Client: The target is the putative flagellum biosynthesis repressor FlbT from Alphaproteobacteria: MPLKLTLRRNEKILIGNAVLQNGDAKSEFVVLNHVPVLREKDMMTEEQADTVAKKIYYTILNMYVSPEQERSFHNFYFLLLKQMLVMPLGDEGLDLMMETSEHIIAGDHYKALKSCKKLIDYEAEVLSHGE

My starting antibody Fv, numbered sequentially along each chain, is: VH: DVQLQESGPSLVKPSQTLSLTCSVTGDSVSNNIWSWIRKFPGNRLEYMGYVFSFIFPAYNPSLKSRISITRDTSKNQYYLDLNSVTTEDTATYYCANGASGYWGQGTLVTVSA VL: DIVLTQSPATLSVTPGNSVSLSCRASQSVLDSLHWYQQKSHESPRLLIKYADELESGIPSRFRGRGRGTRFRLSINSVETEDFGMYFCQQSATLHPTFGGGTKLEIK

Predicted starting complex, target first:
């Protein structure tokens, strides 16, 4: 499926193995073939990954960009998944964890990142109520 | 196939910044994970941190306030900067490929007044 | 962070005999445990990846096993070139760590 991209001025993006930085004006284009794409807003630093769901997200980012290390990141993902399963999750949390895991197993790390963002939002809701 | 070579000063004064370069041939620093590891006197190894195909470095928590790992894809090099060094930073510094199958020769850096 | 404890600290062996080195993790690393050899004045060399996978070019007298928190490296019929330091390393977290090492020396 073609992917339409709109980049803000100076926005960075990963396309395939290339990191591009947009110029000083808004740009639009369509990616015609299936390649990995990661926008700057979807990036996460290690420092930002301060909850279990955010650590899972950061781990998936590493799987995406480090194929020869993917097996170690899968192991780390499973350890984090165990940690999250002891949280008081409802059916929605469990469904999001299953969706994320299904995408990781299928090798679709971009979709895994998308579903994990929803998991991060859900975790924030659960933790705010648990206070 | 892949070769890594460390370069930089062998002597650094306390409170200065230690700066090392790793030159890579046989692979691109824009791909894979590229690491810095050091060996202290007494044969203790410490994983300092790594950088990968874009700007997601991970650093050893004990070094986080003073370490930076960066790269220059046009030169196919990546770099270690370690700020505010002390004599406890005296070690042999290695660059290594993310899979840890390829290591540089190592470079001894002594921190001394 | 995950602490790796290697034992013994030093192991003296006569060439031709077999040895076994231990690495214990403070928490499960599944199979993300790797073994390195470092001889004097050389860089570390990867021997075993993912607990039991022999790296290309490494002699078959080296064998790894384990899963979870307990791992072993075996060397059948030690040769004179095998003397040196052996380290385990985990990669199951964002902060890889090394064990303290085992020195293999001639008896």
């Amino acid at each position: 499926m073609p992917l339409k991209l709109t980049l803000r001025r100076n926005e960075k993006i990963l396309i395939g193995n290339a990191v591009l930085q947009n110029g000083d004006a808004k740009s639009e284009f369509v990616v015609l073939n299936h390649v990995p794409v990661l926008r700057e807003k979807d990036m996460m630093t290690e420092e930002q990954a301060d909850t279990v769901a955010k650590k899972i997200y950061y781990t998936i980012l590493n799987m995406y960009v480090s194929p020869e290390q993917e097996r170690s990141f899968h192991n780390f993902y499973f350890l984090l998944l165990k940690q999250m399963l002891v949280m008081p999750l409802g059916d929605e949390g469990l469904d999001l964890m299953m969706e994320t895991s299904e995408h990781i197993i299928a090798g679709d790390h971009y979709k895994a990142l998308k579903s994990c963002k929803k998991l991060i939002d859900y975790e924030a809701e659960v933790l705010s109520h648990g206070e | 196939d892949v070769q890594l070579q460390e370069s930089g000063p062998s002597l650094v004064k306390p409170s200065q910044t230690l700066s090392l370069t790793c030159s890579v041939t046989g692979d691109s620093v824009s791909n894979n994970i590229w690491s810095w590891i050091r060996k202290f006197p007494g044969n203790r190894l410490e994983y300092m941190g790594y950088v990968f195909s874009f700007i997601f470095p991970a650093y050893n928590p004990s070094l986080k306030s003073r370490i930076s790992i960066t790269r220059d894809t046009s030169k196919n090099q990546y770099y270690l900067d370690l700020n505010s060094v002390t004599t406890e930073d005296t070690a042999t510094y290695y660059c290594a490929n993310g899979a840890s199958g390829y290591w540089g020769q190592g470079t001894l850096v002594t921190v001394s007044a | 962070d995950i602490v790796l404890t290697q034992s013994p600290a030093t192991l003296s062996v006569t060439p031709g005999n077999s040895v076994s080195l231990s690495c214990r993790a403070s928490q499960s690393v599944l199979d993300s445990l790797h073994w390195y050899q470092q001889k004097s004045h050389e860089s570390p060399r990867l021997l075993i990846k993912y607990a039991d996978e022999l790296e290309s070019g490494i002699p078959s007298r080296f064998r790894g096993r384990g899963r979870g928190t307990r791992f072993r490296l075996s060397i059948n019929s030690v040769e004179t070139e095998d003397f040196g330091m052996y380290f385990c390393q985990q990669s199951a977290t964002l902060h890889p760590t090394f064990g303290g090492g085992t020195k293999l020396e001639i008896k």

Consultant: Every structure and binding change I describe is a computational prediction, not an observation.

Client: What is your best estimate for L:L30K/L:Y50R: stronger, weaker or unchanged binding? L:L30 rests on the target's N75 and L79, while L:Y50 lies against R71 and hydrogen-bonds to S72.

Consultant: Weaker, by this estimate, so the start remains our reference. No reliable bound structure emerges, but added positive charge near R71 and K82 may be unwelcome.

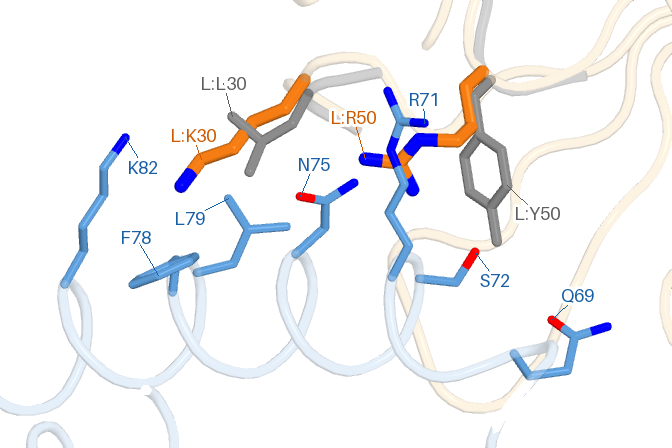
L:L30K/L:Y50R on the earlier pose near R71, S72, N75 and L79, with old side chains gray, new ones orange and target residues blue. These views use one predicted model apiece and draw its polar contacts as dashes; only those that persist from model to model count as bonds in the text.

Client: Does H:Y50F/H:F52L/H:F54L outperform the reference? H:Y50 grazes F73, H:F52 contacts V65, and H:F54 covers L14 and V19.

Consultant: No, it is predicted to underperform, and its placement is uncertain. Leucine may cover these nonpolar patches less fully than a ring, though I cannot separate the changes.

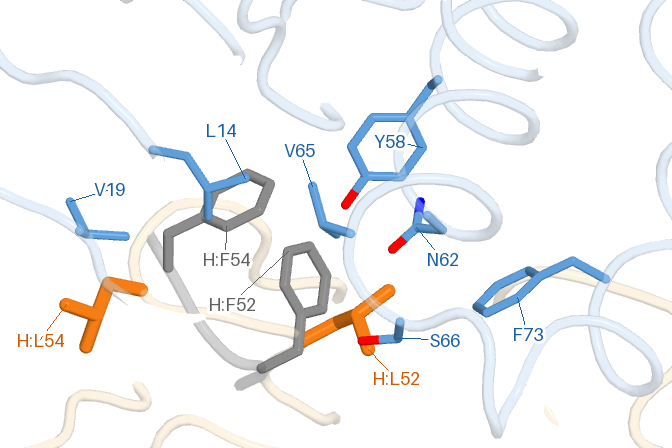
H:F52L and H:F54L with target L14, V19 and V65.

Client: L:E53 forms a salt bridge with R71. Tell me whether L:E53F binds better or worse.

Consultant: Worse, in the prediction. The geometry is unresolved, but this change stands alone and phenylalanine cannot supply a negative charge, so the salt bridge probably matters.

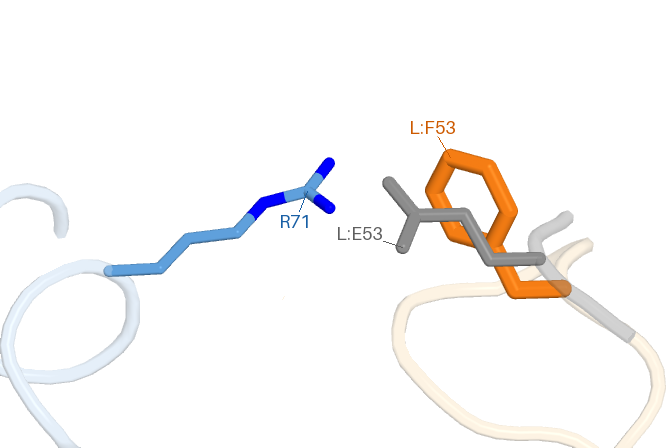
L:E53F with target R71.

Client: Give me a verdict on L:D31Y/L:Y50W. L:D31 pairs with R71 and hydrogen-bonds to N75, and L:Y50 meets R71 and S72.

Consultant: Decline, as modelled. Without a dependable complex, I can only infer that bulky rings are poor substitutes for the acid and hydroxyl that engage this polar stretch of helix.

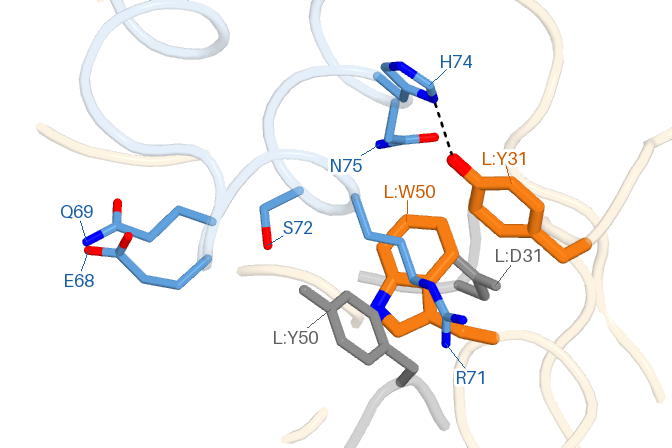
L:D31Y/L:Y50W with target R71, S72 and N75.

Client: Is H:F54L/H:I55M/L:E53G tolerated without loss of affinity? H:F54 sits on L14 and V19, H:I55 has no consistent partner, and L:E53 pairs with R71.

Consultant: No, predicted affinity falls, and the docking is uncertain. Removing the L:E53 charge again could be enough to explain it, although H:F54L may contribute.

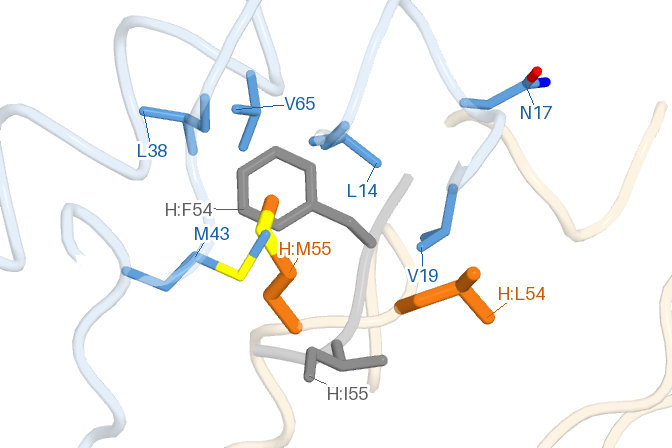
H:F54L and H:I55M with target L14, V19 and M43.

Client: I'm thinking about L:V29Q/L:T93F/L:H95Y. L:V29 brushes N75, L:T93 leans on F76, and L:H95 hydrogen-bonds to E46. Worth it?

Consultant: Probably not; binding is predicted to fall. Crowding at F76 or disturbing the E46 bond is plausible, but there is no trustworthy structure to settle it.

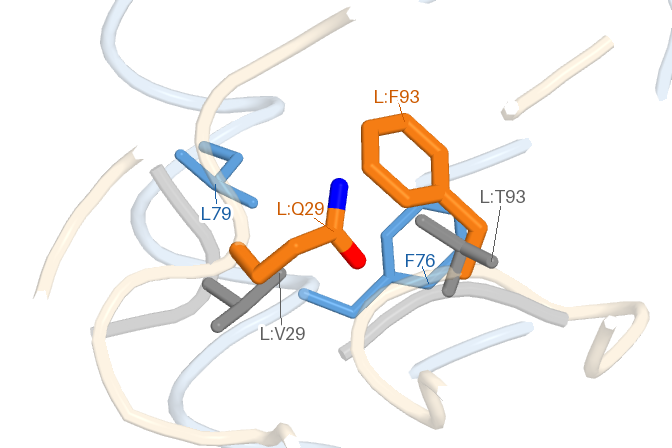
L:V29Q and L:T93F with target F76 and L79.

Client: Would you estimate that H:F52R strengthens, weakens or preserves binding? The phenylalanine, in CDR-H2, lies against V65.

Consultant: Strengthens, by this estimate, making it the new reference. The arginine runs along N62 and F73 and hydrogen-bonds to S66, including its backbone, while L:L94 gains contact with E46. This site seems to suit a long side chain whose tip donates hydrogen bonds.

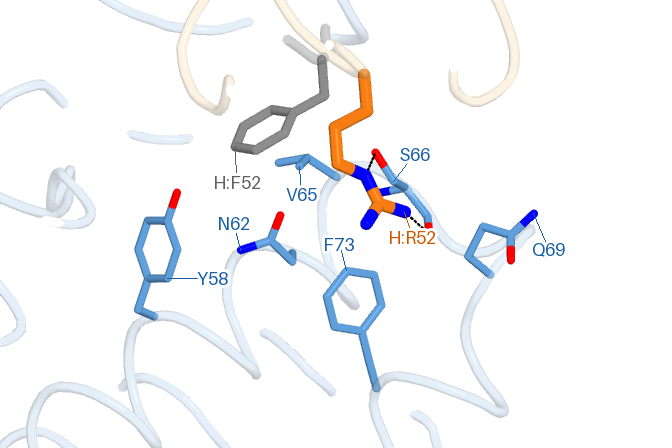
H:F52R with target N62, V65, S66 and F73.

Client: Is it correct that H:N31F/L:L30V/L:E53V beats that reference? H:N31 skims E68, L:L30 contacts N75 and L79, and L:E53 bridges to R71.

Consultant: Incorrect; it is predicted to do far worse, with no clear binding mode. The acid facing R71 is gone again, and valine may be too short to reach L79.

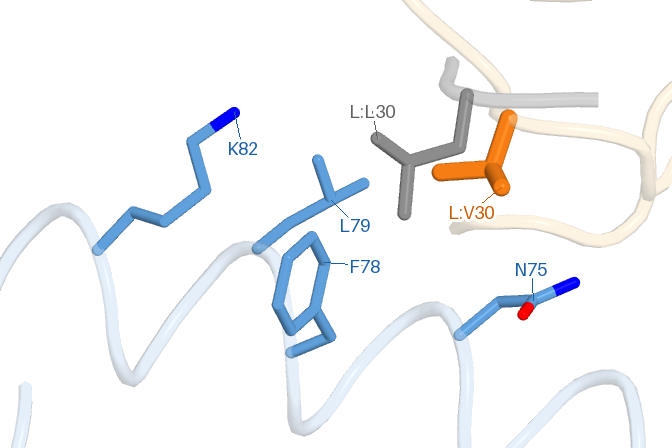
L:L30V with target N75, F78 and L79.

Client: Is binding better or worse with H:N32K/H:Y50N/H:F56V? H:N32 makes a backbone hydrogen bond to E68, H:Y50 has no stable contact here, and H:F56 nestles against Y58, L61 and V65.

Consultant: Neither; computed binding looks about equal, so the reference stays. H:K32 lies along E68, H:N50 remains unengaged, and H:V56 meets T45 instead. H:I33 gains S66, F73 and a backbone bond to E68, while H:R52 loses F73. Those gains may offset the missing ring.

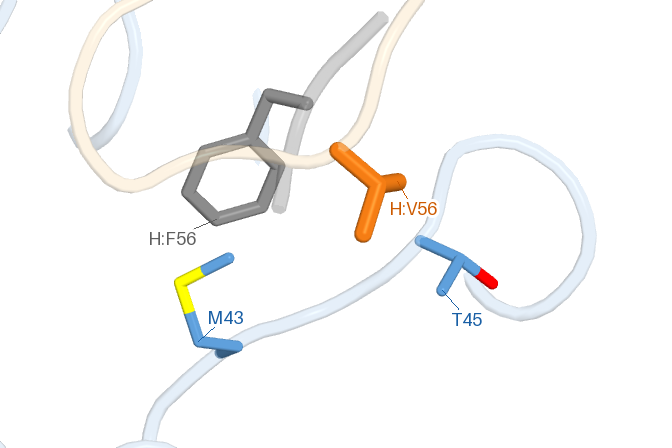
H:F56V near target M43 and T45, with the old binder laid onto the new pose.

Client: Describe the consequence of H:I55P/H:A58S. H:I55 now touches L14, V19 and M43, and H:A58 just reaches E46.

Consultant: Improvement, as predicted, and both changes enter the reference. H:S58 hydrogen-bonds to E46, which alanine's side chain cannot do. H:P55 has no lasting contact in this structure, but H:F54 picks up M43. The new bond, a stiffer loop or both could be responsible.

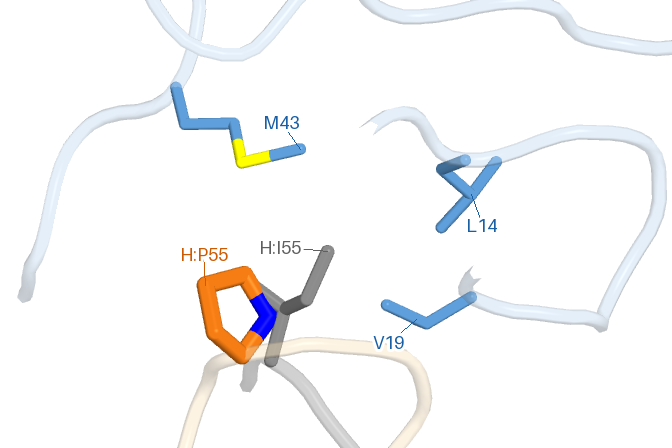
H:I55P with target L14, V19 and M43.

Client: Is H:F54Y/H:P57I/L:A92V tolerated? H:F54 rests on V19 and M43, H:P57 grazes E46, and L:A92 only brushes F76 and L79.

Consultant: Yes, and predicted affinity even improves, so all three carry forward. H:Y54 keeps M43, H:I57 stays peripheral, and H:F56 gains N62 and V65. L:V92 settles against N75 and L79, perhaps filling space that alanine leaves open on the helix, though its own share is unknown.

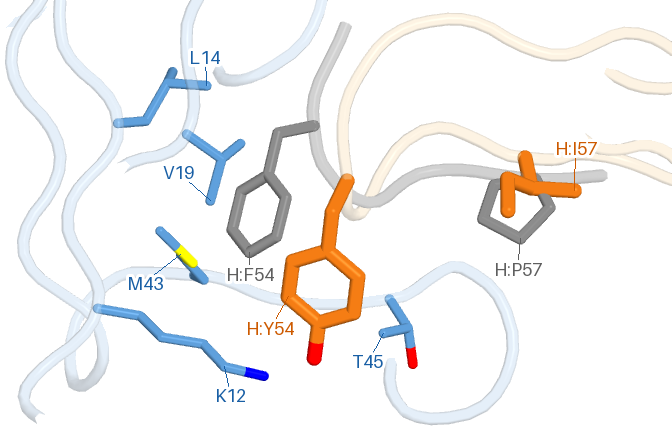
H:F54Y and H:P57I with target V19, M43 and T45.

Client: How about H:I33P/H:W34S/L:P96Y? H:I33 lies against Q69, and neither H:W34 nor L:P96 consistently reaches the target. Worth it?

Consultant: Probably, yes. A gain is predicted, and this becomes the reference. H:P33 makes only glancing contact and H:S34 no steady one, but L:Y96 and H:Y50 now hydrogen-bond to Q69. H:R52 loses a bond to N62 and forms a salt bridge with E68, and H:Y54 reaches T45. Better polar pairing with the target's E68–Q69 loop may outweigh lost contacts between H:F56 and Y58 and between L:L94 and E46.

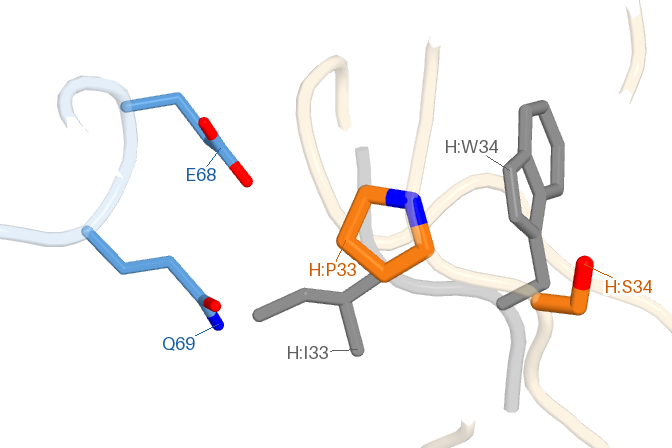
H:I33P and H:W34S with target E68 and Q69.

Client: What is your estimate for H:Y50D/H:S53A/L:V29I? H:Y50 bonds to Q69, H:S53 skims L14 and V19, and L:V29 grazes N75.

Consultant: Binding is preserved, by this estimate, and the reference stands. H:D50 lets go of Q69, but H:R52 bonds to it instead, possibly compensating. H:A53 rests on V19, and L:I29 still only grazes N75.

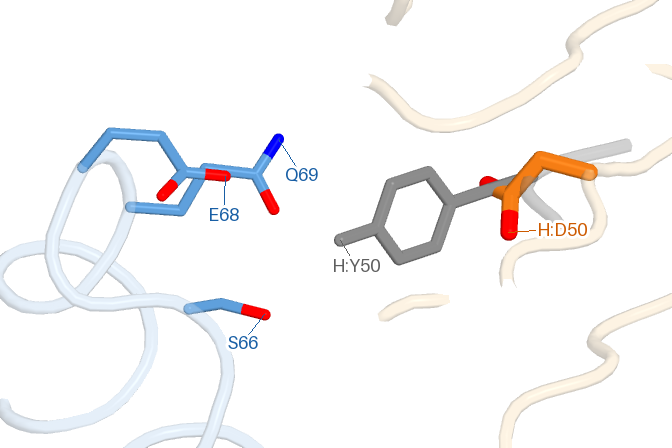
H:Y50D with target S66, E68 and Q69.

Client: Would L:L30Q/L:V92G outperform the reference? L:L30 covers N75, F78 and L79, and L:V92 currently contacts N75 and F76.

Consultant: No, it is predicted to underperform by a wide margin. L:Q30 keeps F78 and bonds to the N75 backbone but loses L79, while L:G92 hardly reaches the helix. Farther off, the H:Y50–Q69 bond and H:R52–E68 salt bridge disappear. Stripping nonpolar cover here probably shifts the whole interface, despite new contacts at Y58 and E46.

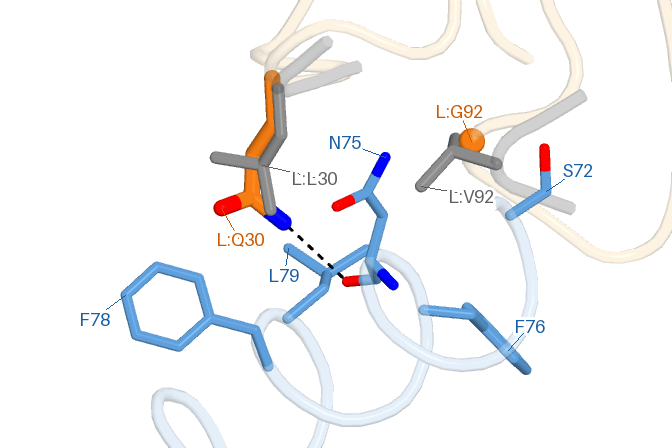
L:L30Q/L:V92G with target N75, F76, F78 and L79.

Client: Which design is best overall?

Consultant: The one combining H:I33P/H:W34S/H:F52R/H:F54Y/H:I55P/H:P57I/H:A58S/L:A92V/L:P96Y. It is predicted to bind far better than the start, with a confidently modelled interface: VH: DVQLQESGPSLVKPSQTLSLTCSVTGDSVSNNPSSWIRKFPGNRLEYMGYVRSYPFISYNPSLKSRISITRDTSKNQYYLDLNSVTTEDTATYYCANGASGYWGQGTLVTVSA VL: DIVLTQSPATLSVTPGNSVSLSCRASQSVLDSLHWYQQKSHESPRLLIKYADELESGIPSRFRGRGRGTRFRLSINSVETEDFGMYFCQQSVTLHYTFGGGTKLEIK

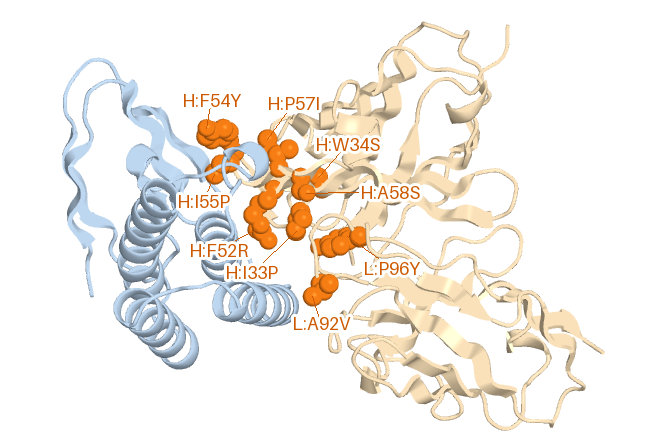
The final complex, with the target pale blue, the binder pale orange and side chains that differ from the start as orange spheres.

Client: So what does this target want from a binder?

Consultant: The predictions favor acids at L:D31 and L:E53 facing R71, with L:Y50 alongside and small hydroxyls at L:S32 and L:S91 bonding to S72. Farther along that helix, F76, F78 and L79 suit the nonpolar cover of L:L30 and L:V92.

They also favor H:R52 reaching S66 and E68, and hydrogen-bonding partners for Q69 and E46, supplied by L:Y96 and H:S58. H:Y54 and H:P55 cover M43 and T45, while H:F56 fills the patch around L14, L38, L61 and V65. H:Y50 and H:F56 appear replaceable when neighbors compensate.

Avoid removing the acids that face R71, adding positive charge near them, or putting shorter or polar side chains against F76 and L79. Most of this is inferred from grouped changes; only the predicted benefit of H:F52R and cost of L:E53F are isolated.